A protein surface rich in alanine and glycine offers a partner few side chains to grip, and any charges nearby must be paired or left in water. This was the problem posed by a four-helix bundle protein from Sphingobacteriales, whose helical face mixed such small residues with larger hydrophobic and charged ones. Its partner was a 68-residue minibinder. All complexes described here were modeled, and the binding outcomes were predicted from them rather than measured.

Target sequence: MERKMRDYEKLPVYQKAQELFDLVEVIAEALKEDDMKESLAAQMISNAALIQAKIAGAEGGGLYSLRMQNAVLIKLAAQDMFNAVSFASMVNINEEDYVQLMREKVDEFRLEFIDWIRGFDKSYDIPDNWAIRFDTSTPEQEKLEELMFDEERFFEDFEDEEEGFNEDGFEGDDDEEDDDEDKLK

Starting binder: MNEFAILFLSIFDFDSDDEKEALAEIAEEKVTDEEEKELVEEYKELLEDPDATDDDFVEFAEKIEEYE

A model of the two together, with the target as the first chain:
């Protein structure tokens, strides 16, 4: 290794954020020529970069409220990123298949994002001087949330044997977009 | 058009050195044009300069936007 990896670069959520960026680069390059191509590509790429940057920012300090502030910004950036991909398809300069692929990658990112937030230490915090509070959930709400998202994660990772040992038919669709990295060298 | 490869350096929400360092790393890995590489190195020099101000980063962002 020529460069030592930072601790946040080892996180699954960061690795999924890198996959989002790689996919966005492919989509941005594939946009048809149009007056809006540059602005939509910039919206896609910049939001994907901000997701990675905000993960790094959230990992730079341990204060719960600041980490959650970055987490909220990451969610909004992912929404803006997806909105640009979807809008490009709506105006016929992007393929509908890219919208579906991006949705799948955002869902993969979202599951790792949920696991990442669950690791935040709520007790290491300071009062917010704008009176914003994070995590006002009751224990019962937290338990319901865990059951919902752990089932999603389990179903995604589970290869269902009753459908013929080839799992729930999920070969290949979540395979890496390896062409993205080769096209960017 | 290679112009969007580093444009995000001009659109930064820039309160954290960790965030700026992550952006610089992303840009460094993606640029292939020598002029863009020089711009990325300039950004990294600003990050390492203890005297750099927010105005210096604004001036850099304007330079990136004019490059394209």
């Amino acid at each position: 290794m020529e460069r030592k990896m930072r601790d946040y670069e080892k996180l699954p959520v960061y690795q999924k954020a890198q996959e989002l960026f790689d996919l966005v680069e492919v989509i941005a390059e594939a946009l048809k020529e149009d007056d809006m191509k540059e602005s939509l590509a910039a919206q896609m790429i910049s939001n994907a970069a901000l997701i990675q940057a905000k993960i790094a920012g959230a990992e730079g300090g341990g204060l719960y409220s600041l980490r959650m502030q970055n987490a909220v910004l990451i969610k909004l950036a992912a929404q803006d990123m997806f909105n640009a991909v979807s809008f490009a398809s709506m105006v016929n300069i992007n393929e509908e298949d890219y919208v579906q692929l991006m949705r799948e990658k955002v869902d993969e990112f979202r599951l790792e994002f949920i696991d990442w937030i669950r690791g935040f230490d709520k007790s290491y915090d300071i009062p917010d001087n704008w009176a914003i509070r994070f995590d006002t959930s009751t224990p019962e709400q937290e338990k319901l949330e865990e059951l919902m998202f752990d089932e999603e994660r389990f179903f995604e990772d589970f290869e269902d044997e009753e459908e013929g040992f080839n799992e729930d038919g999920f070969e290949g669709d979540d395979d890496e977009e390896d062409d993205d990295e080769d096209k960017l060298k | 058009m290679n112009e969007f490869a580093i444009l995000f350096l001009s659109i930064f929400d820039f309160d954290s050195d960790d965030e700026k360092e992550a952006l610089a790393e992303i840009a460094e890995e993606k640029v292939t044009d020598e002029e863009e590489k020089e711009l990325v190195e300039e950004y990294k020099e600003l990050l390492e300069d203890p005297d750099a101000t927010d105005d210096d980063f604004v001036e850099f962002a304007e330079k990136i936007e004019e490059y394209e």

In the starting model, the binder's first helix laid Phe4 and Phe8 against the target around Ile45. Its second helix placed Leu23 and Ile26 over target Ala49, with salt bridges to target Arg3, Arg6 and Lys54 among the surrounding contacts. Each candidate was compared with the baseline, the best design up to that point.

## Candidate 1: positions 11 and 13

With glutamate in place of Ile11 and tryptophan in place of Asp13, the binder was predicted to bind more weakly. Ile11, in the first helix, had only grazed target Ser46, and Asp13 had lain just within reach of target Lys54. The candidate adopted no reliable pose, so its contacts could not be read. Losing a hydrophobic helix residue or an acid near the lysine might each have mattered. Neither mutation was kept.

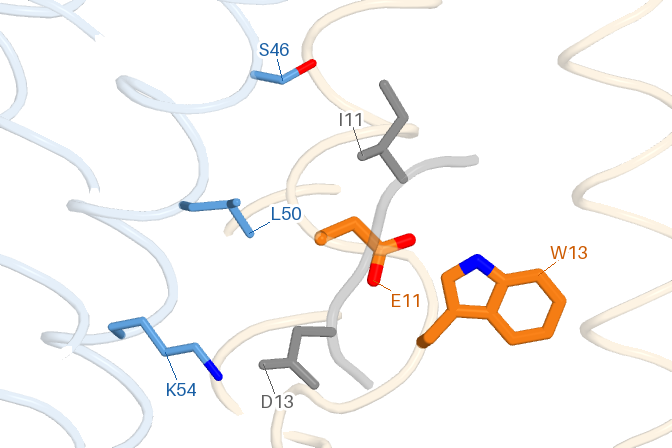
Tryptophan in place of Asp13 and glutamate in place of Ile11, laid onto the earlier pose near target Ser46, Leu50 and Lys54, with old side chains gray, new ones orange and target residues blue. Here and below, any dashes link polar atoms that lie close in one sampled model; the text goes by what most predictions agree on, which may be fewer bonds.

## Candidate 2: positions 11 and 22

Alanine in place of Ile11, together with valine in place of Ala22, lowered the predicted affinity. Ala22, in the second helix, had brushed target Tyr8, Ala53 and Ala56, but the new model was too uncertain to show where valine would sit. Both candidates so far had removed Ile11, hinting that it mattered more than its slight contact suggested, perhaps by supporting the binder's fold. The starting design remained the baseline.

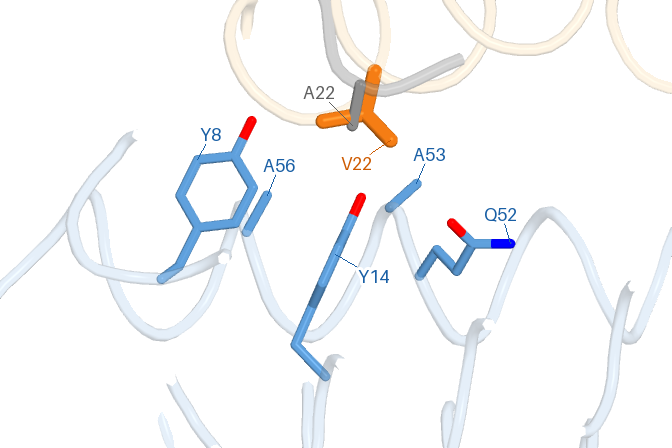
Valine in place of Ala22, with target Tyr8, Gln52, Ala53 and Ala56.

## Candidate 3: positions 6, 10 and 22

This candidate carried threonine in place of Ile6, leucine in place of Ser10 and valine in place of Ala22, and it was predicted to bind more tightly. Positions 6 and 10 of the first helix had made no lasting contact. Now Thr6 rested on target Ala42, Leu10 covered target Ser46, Ala49 and Leu50, and Val22 fitted against target Tyr8, Gln52 and Ala53. Binder Leu7 also reached target Ile45, although salt bridges to target Arg3 and Asp22 were lost.

Larger nonpolar groups at 10 and 22 plausibly filled space above the target's short side chains. Valine's presence here also cast further suspicion on the loss of Ile11 in the previous candidate. All three mutations entered the baseline.

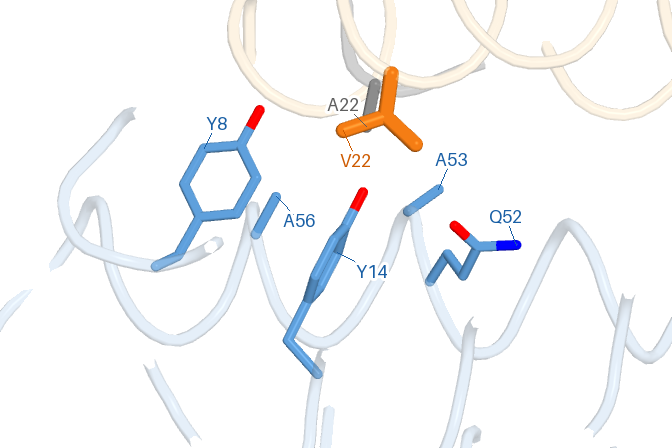
Valine in place of Ala22, beside target Tyr8, Tyr14, Gln52 and Ala53.

## Candidate 4: positions 7, 10 and 14

Predicted affinity fell sharply with glutamine in place of Leu7, phenylalanine in place of Leu10 and tryptophan in place of Phe14. The original residues had covered target Ile45, the patch around Ala49, and Ala53, respectively. No trustworthy pose emerged. A polar amide would be a poor partner for isoleucine, and the larger rings may have crowded the interface, but these effects could not be separated. The baseline stood.

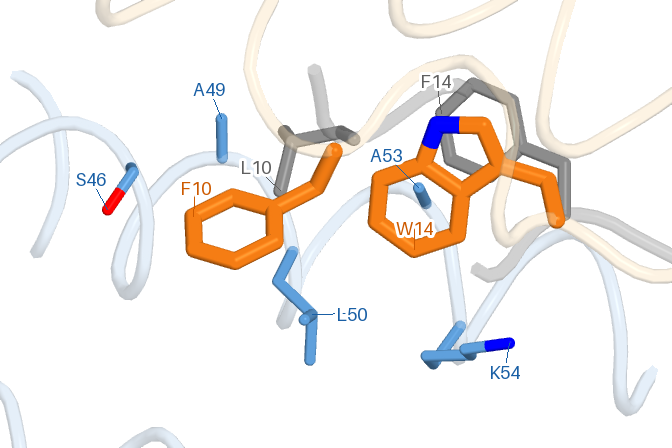
Tryptophan in place of Phe14 and phenylalanine in place of Leu10, with target Ser46, Ala49, Leu50 and Ala53.

## Candidate 5: positions 14 and 26

Methionine in place of Phe14 and leucine in place of Ile26 gave a higher predicted affinity. In the loop after the first helix, Phe14 had leaned on target Ala53, whereas Met14 lay against target Leu50 and Lys54. Leu26 preserved the contacts with target Phe21 and Ala49 and gave up the one with Gln52. Elsewhere, binder Met1 gained a backbone hydrogen bond with target Glu38, while Asp13 lost one to target Lys54.

Methionine's flexibility and leucine's greater preference for helices might both have eased the fit without sacrificing hydrophobic character. The pair was carried forward.

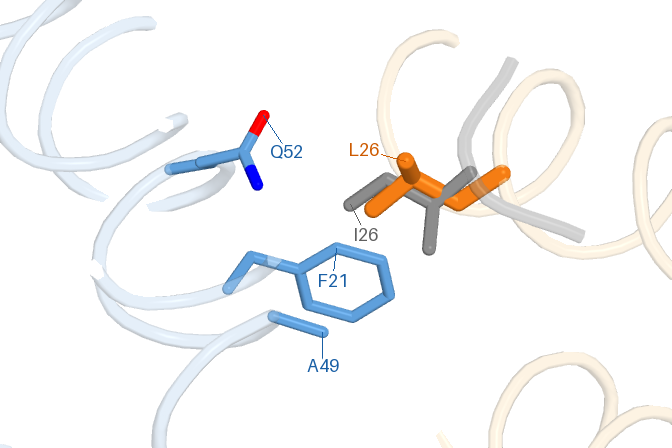
Leucine in place of Ile26, with target Phe21, Ala49 and Gln52.

## Candidate 6: positions 8, 23 and 44

The binder was predicted to bind more tightly with methionine in place of Phe8, valine in place of Leu23 and tyrosine in place of Lys44. The mutated residues' own contacts did not explain this. Phe8 had by now lost its steady hold on the target, and Met8 gained none. Position 44, in the third helix, stayed out of contact, and Val23 merely skimmed target Ala53 where leucine had covered Ala49 and Ala53.

The effect may have been indirect, since binder Met1 settled onto target Glu38, Ala41 and Ala42, and binder Glu68 was no longer near the like charge of Glu38. This candidate became the baseline.

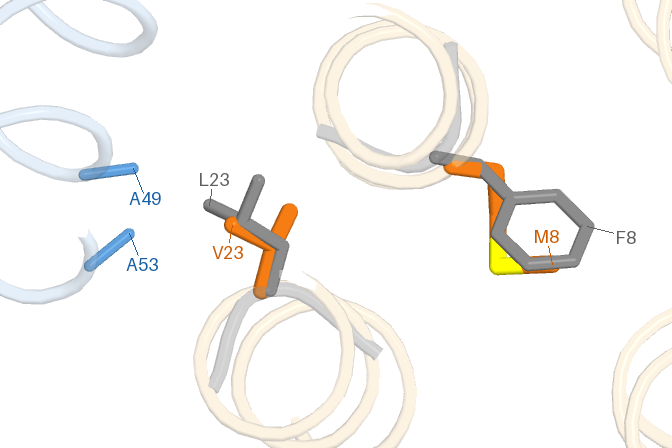
Valine in place of Leu23 and methionine in place of Phe8, with target Ala49 and Ala53.

## Candidate 7: positions 18, 25 and 61

Alanine in place of Asp18, aspartate in place of Glu25 and glutamine in place of Ala61 left predicted affinity essentially unchanged. Position 18 stayed marginal, near target Ala56, and position 61 in the fourth helix made no steady contact. The shorter acid at 25 kept the salt bridge to target Arg6 and no longer approached target Glu9. Apparently either carboxylate could serve the arginine. The mutations were not adopted.

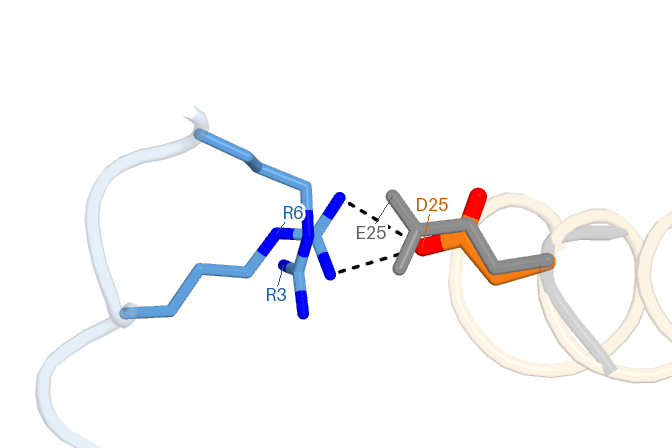
Aspartate in place of the binder's Glu25, with target Arg3 and Arg6.

## Candidate 8: positions 10, 15 and 22

Combining alanine in place of Leu10, tyrosine in place of Asp15 and tryptophan in place of Val22 made predicted affinity much lower. The model yielded no dependable pose. Alanine was probably too short to cover target Ser46 and Ala49, and tyrosine could not reproduce the loop aspartate's salt bridge to target Lys54. Tryptophan may also have overfilled the space by target Tyr8, Gln52 and Ala53. The set was discarded.

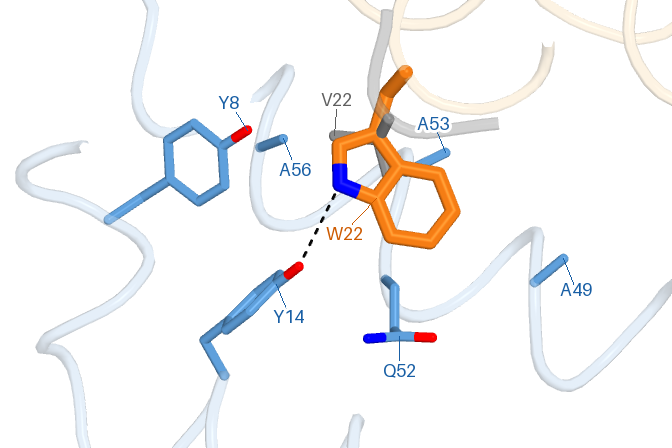
Tryptophan in place of Val22, with target Tyr8, Tyr14, Gln52 and Ala53.

## Candidate 9: positions 10, 19 and 26

With asparagine in place of Leu10, methionine in place of Glu19 and arginine in place of Leu26, the design was predicted to bind far more weakly. Glu19 had lain along target Ala53, Lys54 and Gly57 while pairing with the lysine's charge, and methionine could supply only the nonpolar part of that interaction. The other mutations put polar or charged groups where leucines had shared target Ala49, which would probably make burial costly. No convincing pose was available to test these ideas, and the baseline was retained.

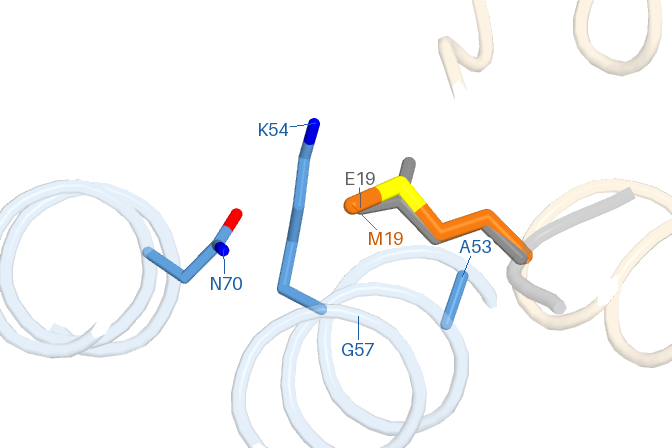
Methionine in place of Glu19, with target Ala53, Lys54 and Gly57.

## Candidate 10: positions 25 and 68

Predicted affinity was lower with aspartate in place of Glu25 and alanine in place of Glu68. Asp25 formed salt bridges with both Arg3 and Arg6 of the target, and the binder's last residue had no steady contact before or after. These local contacts did not account for the decline, though binder Met1 lost its packing against target Glu38, Ala41 and Ala42. Considered alongside candidate 7, the additional salt bridge was no guarantee of tighter predicted binding. Neither change was kept.

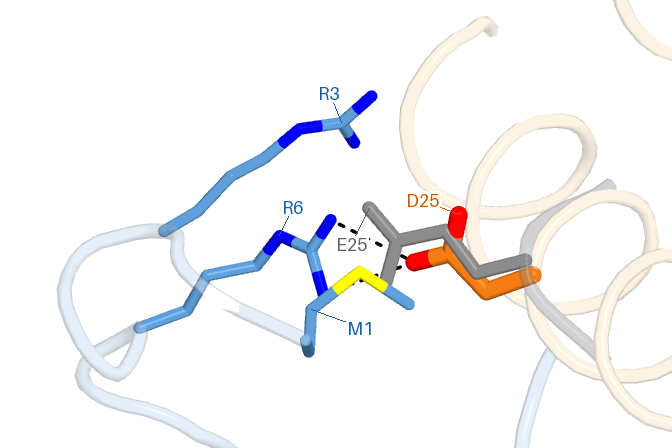
Aspartate in place of the binder's Glu25, near target Met1, Arg3 and Arg6.

## Candidate 11: positions 3, 21 and 26

Proline in place of Glu3, glutamine in place of Glu21 and glycine in place of Leu26 produced a large drop in predicted affinity. Pro3 still met target Ile45 and removed a like-charge approach to target Glu25. However, neutral Gln21 lost the salt bridge to target Arg6, Gly26 left target Phe21 and Ala49 without its cover, and binder Met1 lost its packing. Any relief from repulsion was apparently outweighed, perhaps also because glycine destabilizes helices. The baseline did not change.

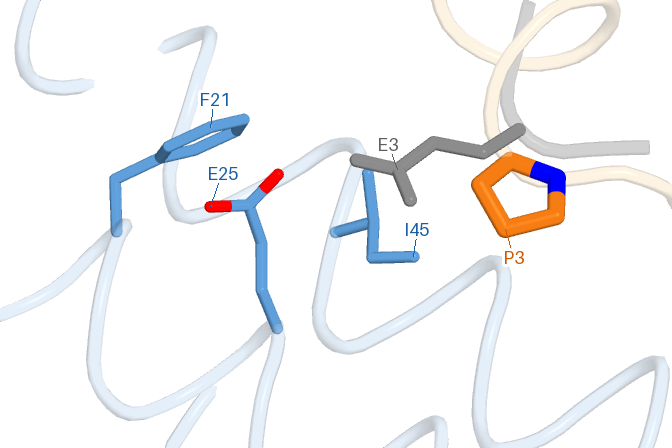
Proline in place of Glu3, with target Phe21, Glu25 and Ile45.

## Candidate 12: positions 21, 22 and 25

A candidate bearing lysine in place of Glu21, alanine in place of Val22 and alanine in place of Glu25 was predicted to bind much more weakly. Both salt bridges to target Arg6 disappeared, and Ala22 made only glancing contacts where valine had fitted against target Tyr8, Gln52 and Ala53. The binder shifted, drawing Leu26 off target Phe21. Charge pairing and nonpolar packing seemed to have held the second helix in position together. These mutations were dropped.

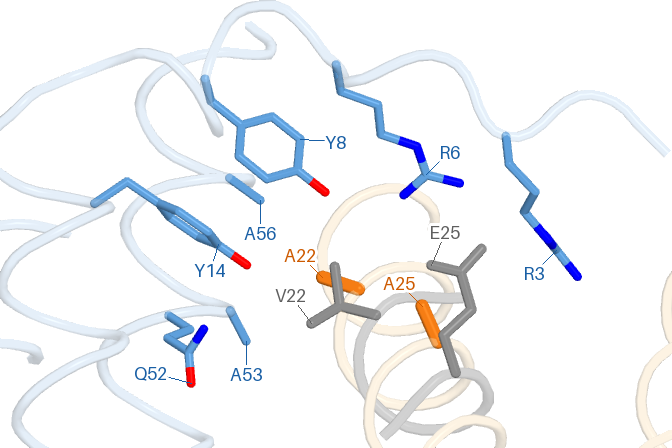
Alanine in place of both Val22 and Glu25 of the binder, with target Arg6, Tyr8, Gln52 and Ala53.

## Candidate 13: positions 3, 15 and 19

Alanine in place of Glu3, valine in place of Asp15 and tryptophan in place of Glu19 greatly reduced predicted affinity. Glu3 had touched target Glu25 and Ile45, while Asp15 and Glu19 had both paired with target Lys54. The pose became too uncertain to interpret, but replacing the lysine's acidic partners with hydrophobic groups was a plausible cause. The baseline again stayed.

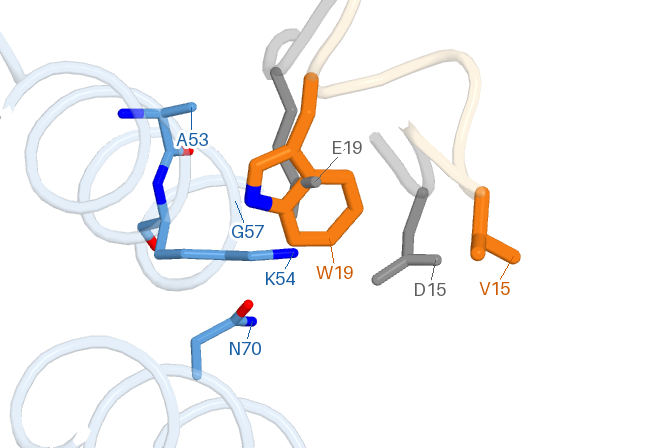
Tryptophan in place of Glu19 and valine in place of Asp15, with target Ala53, Lys54 and Gly57.

## Candidate 14: positions 18, 19 and 30

Far weaker binding was predicted for glutamate in place of Asp18, lysine in place of Glu19 and isoleucine in place of Lys30. The binder took up a different pose. Lys19 left the region of target Lys54, forming a salt bridge with target Glu29, hydrogen bonding to the backbone of target Glu25 and lying against Ile45. Ile30 could not maintain the lysine's salt bridge to target Glu25, and Glu18 had no steady contact. The charge changes had probably disfavored the original alignment, and none of the mutations was retained.

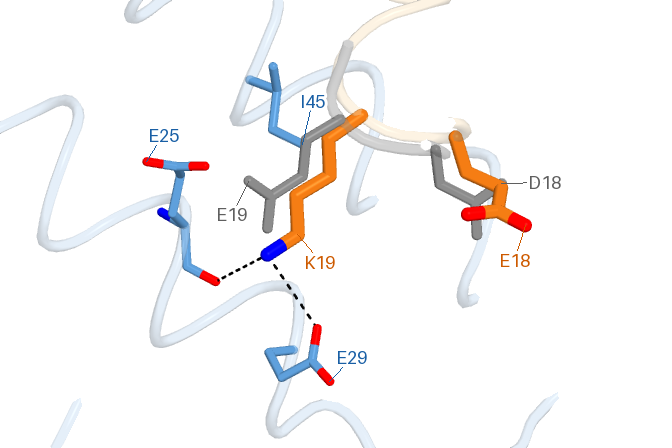
Lysine in place of Glu19 and glutamate in place of Asp18, with the old binder laid onto the new pose near target Glu25, Glu29 and Ile45.

## Candidate 15: positions 15, 22 and 26

Glutamate in place of Asp15, threonine in place of Val22 and threonine in place of Leu26 resulted in lower predicted affinity. Glu15 preserved the salt bridge to target Lys54. Thr22 still met target Gln52 and Ala53 but exchanged packing against Tyr8 for a hydrogen bond, while Thr26 touched target Phe21 without reaching Ala49. Binder Met1 and Glu21 also lost some packing. The new hydrogen bond may not have repaid the cost of bringing hydroxyl groups onto a largely nonpolar patch. The baseline was kept.

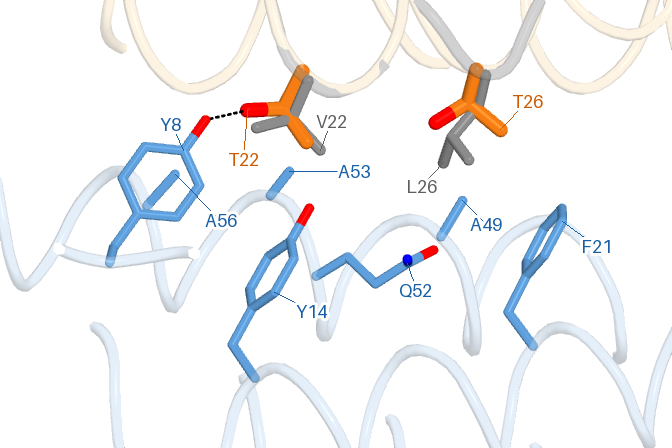
Threonine in place of both Val22 and Leu26, with target Tyr8, Phe21, Ala49, Gln52 and Ala53.

## The resulting design and its site

Candidate 6 was the best design overall, with a confidently modeled interface and a much higher predicted affinity than the starting binder. It combined Thr6, Met8, Leu10, Met14, Val22, Val23, Leu26 and Tyr44.

Final binder: MNEFATLMLLIFDMDSDDEKEVVAELAEEKVTDEEEKELVEEYYELLEDPDATDDDFVEFAEKIEEYE

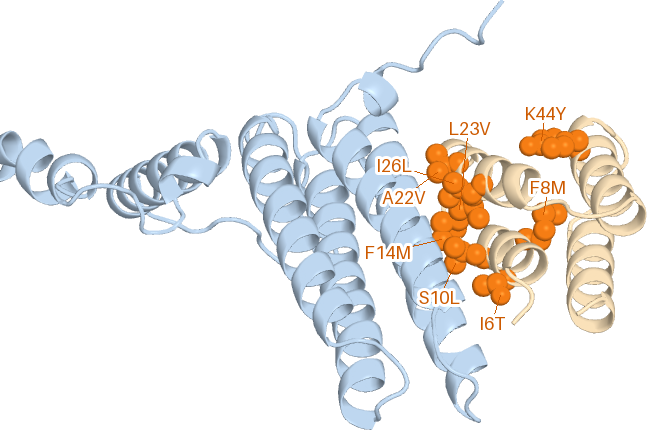
The whole final complex, with the target pale blue, the binder pale orange and side chains that differ from the start as orange spheres.

Because mutations always came in groups, the preferences at individual positions remained inferences. The predictions favored medium-sized aliphatic side chains across the center: binder Leu7 on target Phe21 and Ile45, Leu10 on Ser46 and Ala49, Met14 on Leu50, Val22 on Tyr8, Gln52 and Ala53, and Leu26 on Phe21 and Ala49. Binder Met1 covered the end of the site around target Ala41 and Ala42, and Ile11 appeared worth preserving.

Around the rim, they favored acids at binder positions 15 and 19 for target Lys54, acids at 21 and 25 for target Arg6, and lysine at 30 for target Glu25. The changes to avoid, by these predictions, were enlarging the central side chains into bulky aromatics, shrinking them or making them polar, and neutralizing or reversing the paired charges at the edge.